A phenylalanine on one of the target's helices is the landmark of this binding site, with side chains from the nanobody's framework and each of its CDR loops gathered around the ring. The target is the GIY-YIG domain of UvrABC system protein C from Corynebacterium glutamicum, a protein of nucleotide excision repair. Every structure and every verdict on binding here comes from computation, not from experiment.

Target sequence: TEPGVYKFRDENRRVIYVGKAKNLRSRLSNYFQDVTQLHPRTRQMVFAASSVEWTVVSSEVEALQLEYTWIKRFDPRFNV

Starting nanobody: QVQLVESGGGLVQAGGSLRLSCAASGSISSILAMGWYRQAPGKQRELVAAIFIGDVTDYADSVKGRFTISRGNAKNTVYLQMNSLSVEDTAVYYCAALKLLPPPAPGRIGLRIYWGQGTQVTVSS

Structure prediction before any mutation:
């Protein structure tokens, strides 16, 4: 519904993947209800995850900026 | 809780085949995926094959074309057909299930992986 950024964490609370979306509801639905659109490496990431959490932002530009900040901060192993 | 019971491991000659089974029981609603990991001596546990809701399957590159994951009629059982086995496939194979948990907090979704006890697969030359 809103643009935003999300992060997946493993069982040790380590951030393993950061992503952004124009529509958070749609993107999160793809991870858990319509997996056919996900790249195989992304499905492998989901299998390794213990949680996902998200933050709504005001614009797609803000989502890009926050995504970059989180990738730099957490160095997630499934990004890149 | 989810309980996973593997079967079908054993000793097999190179070039041979084995079929592993894993049955899930307990609180099995909301399982998003089941699959197989393996761990060879001195190596990290690695994903071998997974089957997600909607029967979407994924495989490690090292087993593509040789291994097939499938789901049983009850949807709480998965099978791994392993063909053209080589000594590099020797490992303990673990069944795993990924369950979607009730949200622990607003803005968060929880997941939990459950593991079986493992079954030894040994491929001799």
């Amino acid at each position: 519904t809103e643009p935003g950024v999300y992060k997946f964490r493993d069982e040790n609370r380590r951030v393993i993947y950061v992503g952004k979306a124009k529509n958070l509801r749609s993107r999160l639905s793809n991870y858990f209800q319509d997996v056919t659109q996900l790249h195989p490496r992304t499905r492998q990431m989901v299998f390794a995850a213990s949680s996902v959490e998200w933050t709504v932002v005001s614009s797609e530009v803000e989502a890009l900026q926050l995504e970059y900040t989180w990738i730099k901060r957490f160095d997630p192993r499934f990004n890149v | 809780q989810v309980q996973l019971v593997e079967s079908g491991g054993g000793l097999v000659q190179a070039g041979g085949s084995l079929r592993l089974s894993c049955a899930a029981s307990g609180s099995i609603s909301s399982i998003l995926a089941m699959g197989w990991y393996r761990q060879a001596p001195g190596k990290q546990r690695e994903l071998v094959a997974a089957i997600f809701i909607g029967d979407v399957t994924d495989y490690a590159d090292s087993v593509k074309g040789r291994f097939t994951i499938s789901r049983g009629n009850a949807k709480n059982t998965v099978y791994l057909q392993m063909n053209s086995l080589s000594v590099e496939d020797t490992a303990v194979y673990y069944c795993a299930a990924l369950k979607l948990l009730p949200p622990p907090a607003p803005g968060r979704i929880g997941l939990r992986i459950y593991w079986g006890q493992g079954t030894q697969v040994t491929v001799s030359s």

Residues are numbered sequentially along each chain, not by an antibody scheme. The landmark is target F47, surrounded by binder A33, Y37, A50, A96, L98 and I113. Nearby, the binder's CDR2 lies against target V35, T36, P40 and R43, and binder D58 forms a salt bridge with that arginine. In CDR3, binder G107, I109 and L111 make backbone hydrogen bonds with W54, V52 and S50 of a target strand. Each mutant is built on the best design so far, called the baseline, and compared with it.

## Mutant 1: A96F

The predicted effect of A96F, in CDR3, is negative. The alanine's methyl group rests against target F47, whereas the mutant cannot be placed reliably on the target. A plausible reading is that the space beside F47 has no room for another ring. The starting design remains the baseline.

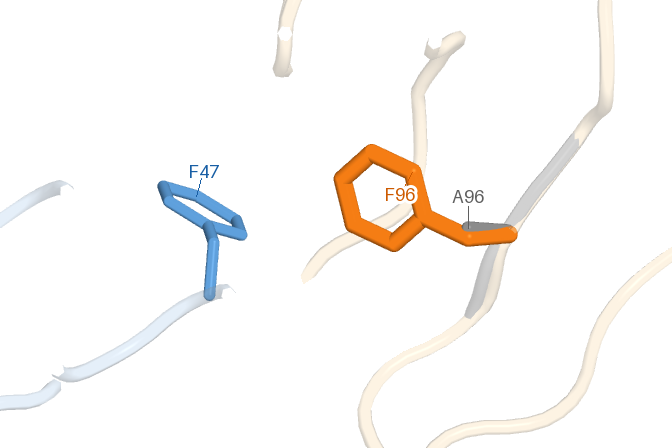
A96F beside target F47, with the old binder laid onto the new pose, the old side chain in gray, the new one in orange and the target in blue. Here and below, any dashes link polar atoms that lie close in one sampled model; some don't hold up in repeat predictions, and the text doesn't count them.

## Mutant 2: L32V and T57I

Combining L32V in CDR1 with T57I in CDR2 is expected to reduce affinity. In the baseline, binder L32 leans on target F32, and binder T57 only grazes target R43. The mutant's binding geometry is uncertain. Valine may fall short of the target ring, but the loss could come from either substitution, and neither is kept.

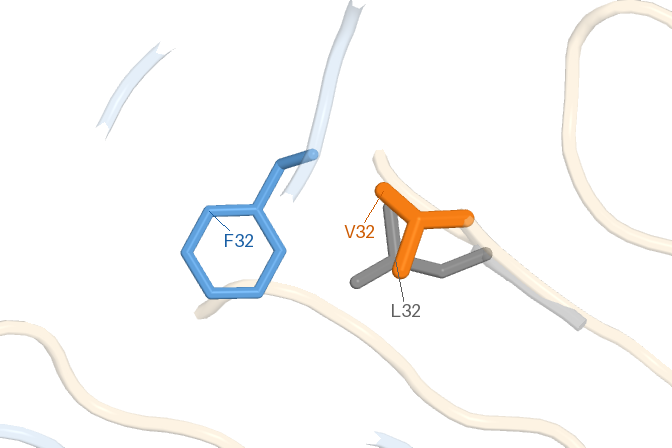
L32V with target F32.

## Mutant 3: V56L and D58L

The CDR2 substitutions V56L and D58L together have a negative predicted effect. Binder V56 touches target V35, T36 and R43, while binder D58 sits against target P40 and pairs with R43. No dependable model of the new contacts emerges. Leucine cannot form a salt bridge, which is a likely cost, although this pair does not isolate it. The baseline stands.

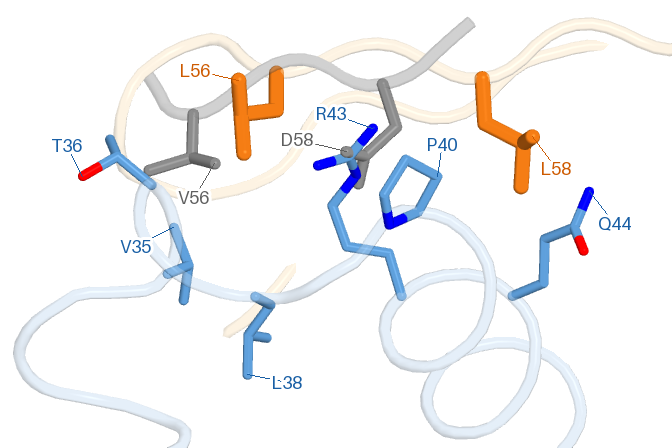
V56L and D58L among target V35, T36, L38, P40, R43 and Q44.

## Mutant 4: G107N

G107N, in CDR3, is expected to enhance affinity greatly. Glycine offers only a backbone hydrogen bond to target W54. Asparagine keeps that bond, adds one from its side chain to the W54 backbone, and lies against the tryptophan. Next door, binder R108 gains contact with target S51.

An amide suits an exposed strand edge because it can pair with free backbone groups, and that probably contributes here. This mutant becomes the baseline.

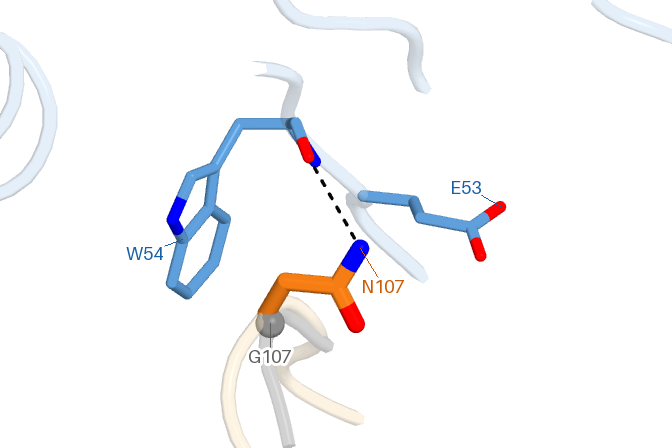
G107N with target E53 and W54.

## Mutant 5: I109V and I113Y

For I109V with I113Y, both in CDR3, the predicted effect is strongly negative. Binder I109 nestles among target F32, V52 and W54 while bonding to the V52 backbone, and binder I113 touches target F47. The mutant has no trustworthy docked structure. Valine might underfill a hydrophobic patch, or tyrosine might crowd F47, but the two possibilities cannot be separated. Both substitutions are dropped.

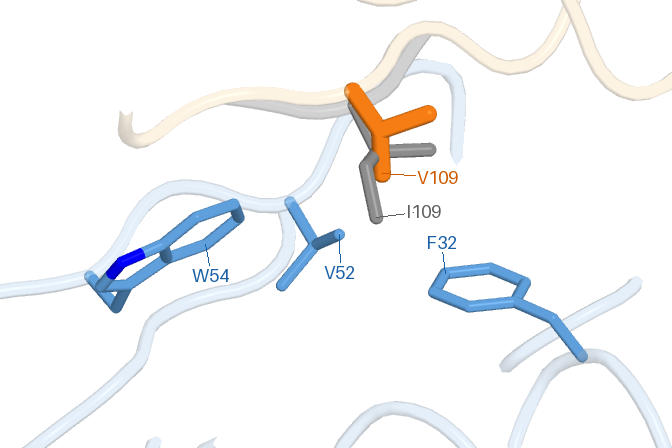
I109V among target F32, V52 and W54.

## Mutant 6: V56A

Trimming CDR2 with V56A leaves predicted affinity about the same. In the current baseline the valine touches target V35 and R43, whereas alanine touches T36 and R43. Binder I53 also loses its contact with target Q33. The valine's extra bulk thus seems to contribute little, but with no gain from removing it, V56 stays.

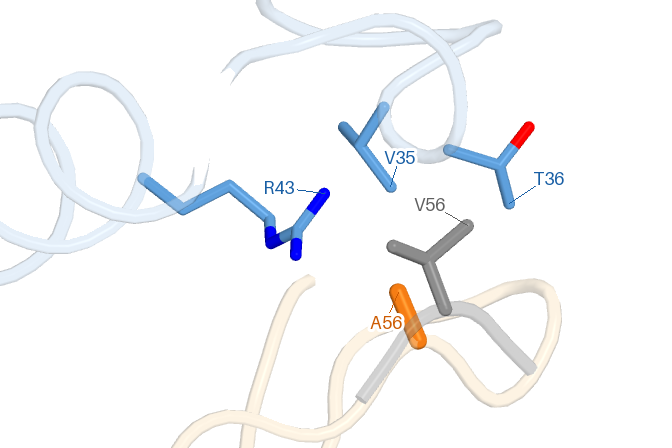
V56A near target V35, T36 and R43.

## Mutant 7: F52L and L111N

F52L in CDR2 plus L111N in CDR3 is expected to reduce affinity sharply. The ring of binder F52 spans target V35, R43 and F47. Binder L111 lies against target F32, A49 and S50 and shares a backbone hydrogen bond with S50. Where the replacements would sit is unresolved. Losing the broad aromatic surface, putting an amide in a partly nonpolar spot, or both could be responsible. The baseline is unchanged.

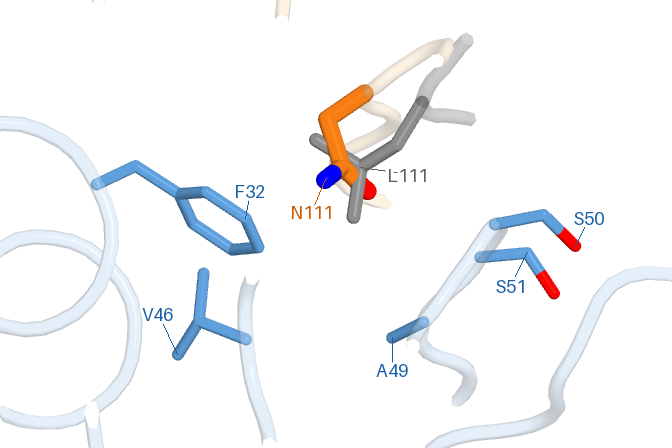
L111N with target F32, V46, A49, S50 and S51.

## Mutant 8: F52H and L98I

A large negative effect is predicted for F52H combined with the CDR3 substitution L98I. Both original residues touch target F47, with binder F52 also reaching target V35 and R43, and binder L98 reaching target V46. The modelled complex is too uncertain to show new contacts. Histidine is smaller and more polar than phenylalanine, and isoleucine branches closer to the backbone than leucine, so either could disturb the fit around F47. Neither is carried forward.

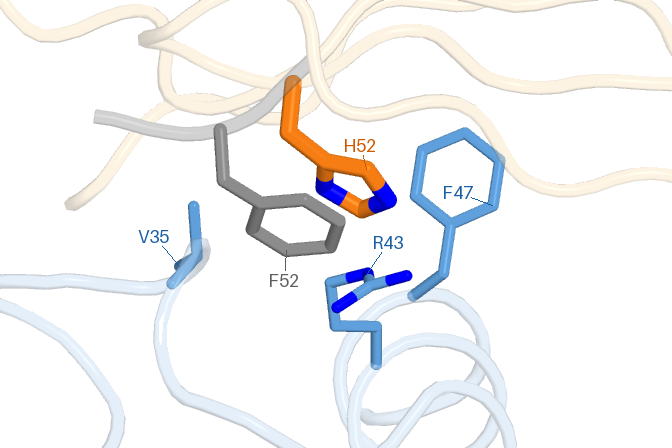
F52H beside target V35, R43 and F47.

## Mutant 9: L100F

The predicted effect of L100F, in CDR3, is neutral. Leucine and phenylalanine both rest on target F32, and elsewhere binder D58 adds packing against target R43. An aromatic partner for F32 apparently offers no advantage over an aliphatic one at this position. The baseline keeps L100.

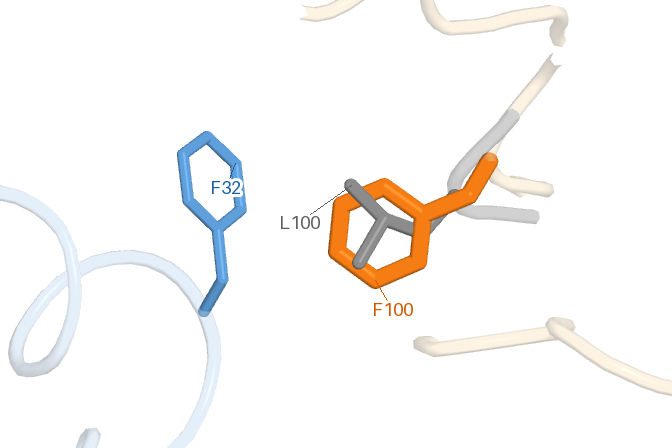
L100F next to target F32.

## Mutant 10: D58N and R108G

Together, D58N and R108G are expected to reduce affinity substantially. At binder position 58, asparagine trades the salt bridge for hydrogen bonds to target R43 and the P40 backbone, along with packing on R43. The backbone of binder T57 also gains a bond to that arginine. In CDR3, binder R108 lies along target S51 and E53, while glycine only brushes the strand.

Neither the new hydrogen bonds nor the removal of a positive charge near target R13 makes up the difference. The lost salt bridge, the lost packing and a more flexible loop are all possible causes. The pair is set aside.

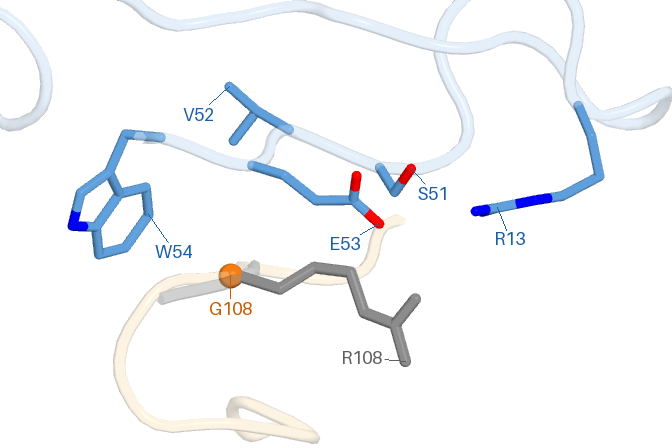
R108G with target R13, S51, V52, E53 and W54.

## Mutant 11: L98V

L98V has a strongly negative predicted effect. Leucine reaches both target V46 and F47, but the shorter valine touches only F47. Because this substitution comes alone, it shows that staying hydrophobic is not enough at position 98. Leucine's reach and shape appear to matter, which would also fit the earlier mutant containing L98I. L98 is retained.

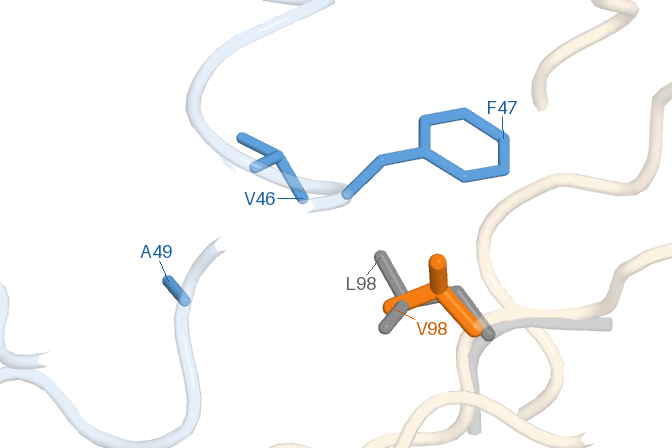
L98V near target V46, F47 and A49.

## Mutant 12: D58T

On its own, D58T is expected to reduce affinity by a wide margin. Threonine lies against target R43 but gives up the salt bridge and the contact with target P40. Binder V56 gains contact with target T36, and the backbone of binder T57 bonds to target R43, without offsetting the loss.

Every mutant that replaces D58 with an uncharged residue fares worse, and this one isolates the position. The charge pair with R43 is the likeliest reason, and the aspartate stays.

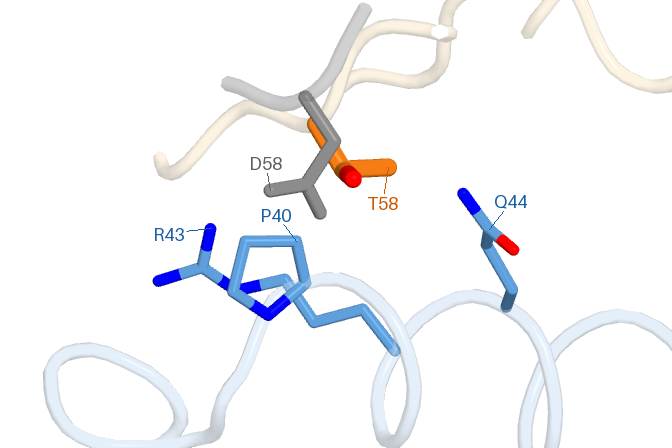
D58T with target P40, R43 and Q44.

## Mutant 13: L111A

With L111A, essentially no change in affinity is predicted. Alanine keeps the backbone hydrogen bond and packing with target S50 but no longer reaches target F32 or A49. Binder V56 picks up target T36. The backbone at position 111 may therefore matter more than leucine's nonpolar contacts. The baseline still carries L111.

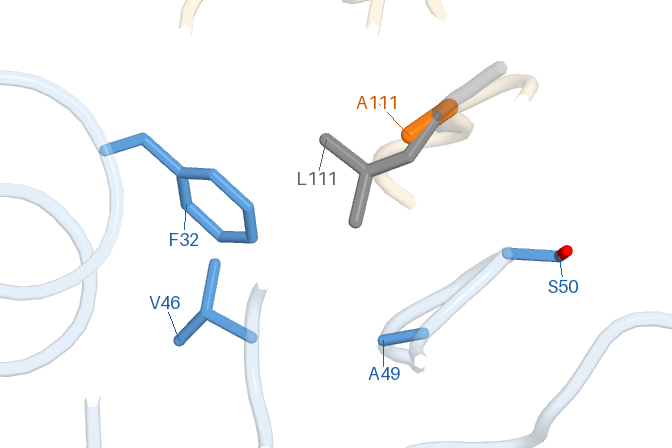
L111A among target F32, V46, A49 and S50.

## Mutant 14: L111W

At the same position, the predicted effect of L111W is strongly negative. Tryptophan preserves leucine's contacts, extends to target F8, S51 and V52, and hydrogen bonds to the backbone of target V46 and A49. Elsewhere, binder V56 gains target T36 and binder I53 loses target Q33.

These contacts do not explain the result. The large ring may be accommodated only with strain, and a more extensive interface need not be a better one. The substitution is discarded.

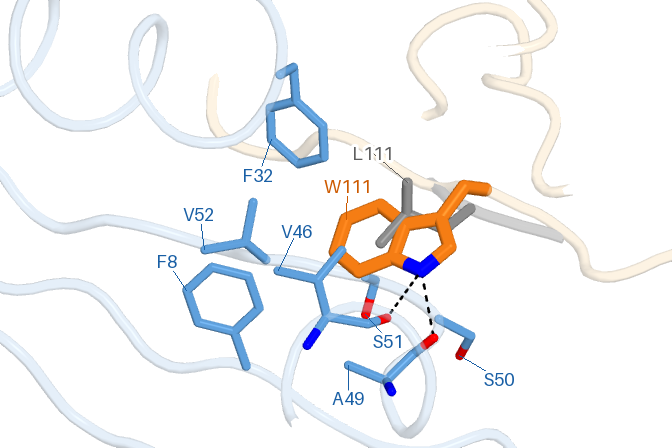
L111W with target F8, F32, V46 and A49 through V52.

## Mutant 15: R108N and L111D

Pairing R108N with L111D is expected to reduce affinity severely. In the baseline, binder R108 contacts target S51 and E53, and binder L111 contacts target F32, A49 and S50. The mutant finds no convincing placement. Since alanine is tolerated at 111, the loss of leucine alone is an unlikely cause. A charge beside target F32, or the loss of the arginine's packing, is more plausible. Neither substitution is adopted.

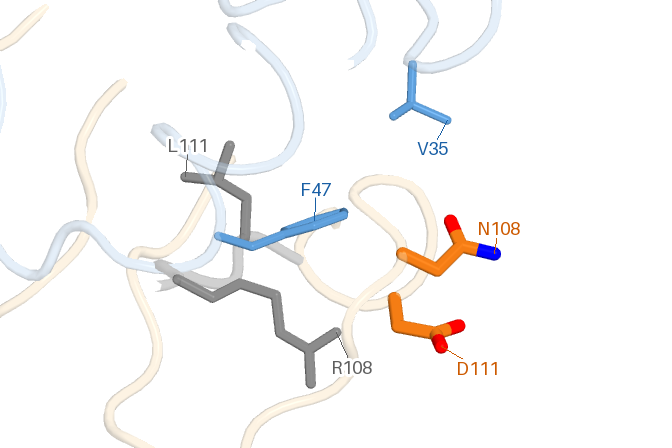
L111D and R108N, with the old binder laid onto the new pose and target V35 and F47 drawn.

## Mutant 16: L100I and I113K

For the CDR3 pair L100I and I113K, the predicted effect is positive. Isoleucine at 100 touches target F32 as leucine does. Lysine at 113 maintains packing against target F47 and adds a hydrogen bond to its backbone.

Lysine can do both jobs, since its hydrocarbon stem can lie along a ring while its amino group reaches a carbonyl. That bond is an appealing explanation, though neither substitution is tested alone. Both enter the baseline, joining G107N.

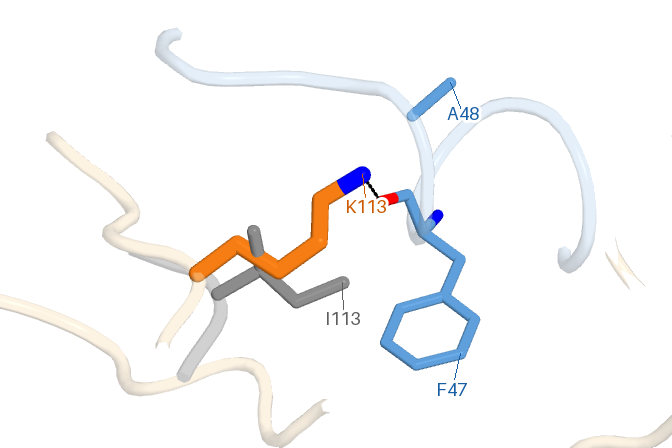
I113K beside target F47 and A48.

## Mutant 17: G110L and R112K

G110L with R112K, again in CDR3, is expected to enhance affinity. Binder position 110 only skims target S50 and S51 before and after, and neither residue at 112 has a lasting contact with the target. Binder I109 regains packing against target V52, while binder R108 loses it with target S51.

The contacts offer no clear explanation. Replacing glycine might steady the loop, but this is conjecture and the credit cannot be divided. The pair is carried into the new baseline.

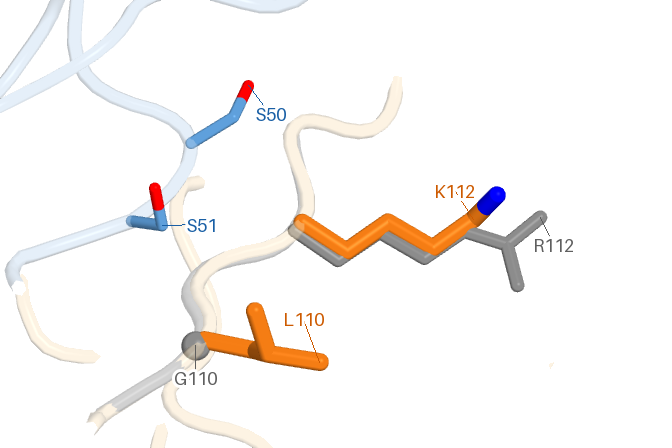
G110L and R112K with target S50 and S51.

## Mutant 18: N107G

The reversion N107G has a negative predicted effect. Glycine keeps the backbone-to-backbone bond with target W54 but loses the side-chain hydrogen bond and the packing on that residue. This supports the view that asparagine still contributes in the altered loop, so N107 stays.

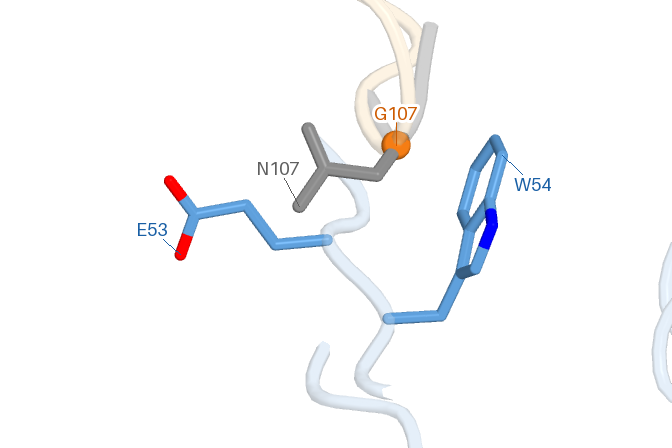
N107G with target E53 and W54.

## The resulting design

The best design overall is mutant 17, which carries L100I, G107N, G110L, R112K and I113K, all in CDR3. Its interface is modelled with confidence, and its predicted affinity is far better than that of the starting nanobody.

Final sequence: QVQLVESGGGLVQAGGSLRLSCAASGSISSILAMGWYRQAPGKQRELVAAIFIGDVTDYADSVKGRFTISRGNAKNTVYLQMNSLSVEDTAVYYCAALKILPPPAPNRILLKKYWGQGTQVTVSS

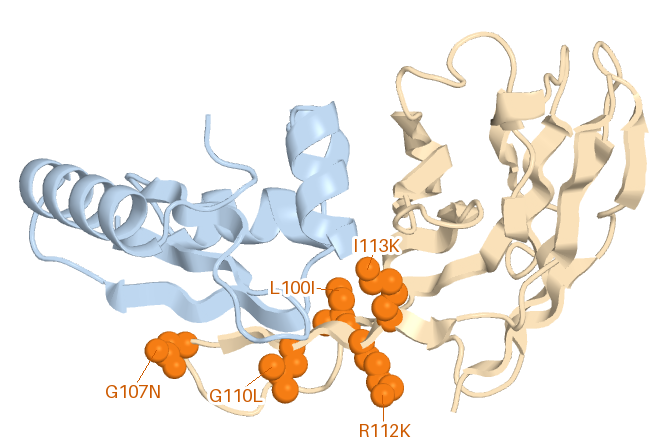
The whole final complex, with the target in pale blue, the binder in pale orange and the side chains that differ from the start as orange spheres.

## What this target wants from a binder

Around target F47, the predictions favor a closely fitted nonpolar enclosure, with a small residue at binder position 96 and leucine at 98. Phenylalanine at 52 is also worth keeping, although it is only ever replaced alongside another substitution. Lysine at 113, favored together with isoleucine at 100, can both touch F47 and bond to its backbone. Opposite target R43, the preference is for aspartate at binder position 58.

Along the target strand from S50 to W54, the predictions favor backbone pairing through binder positions 107, 109 and 111, reinforced by asparagine at 107. Evidence from paired substitutions supports keeping binder R108 and I109 and adopting L110 with K112. There is some latitude elsewhere, as alanine at 56 or 111 and phenylalanine at 100 make little predicted difference.

The predictions argue against bulky rings at binder positions 96 and 111, a shorter side chain at 98, and loss of the negative charge at 58. Asparagine and aspartate at 111 are also suspect, though neither is tested alone.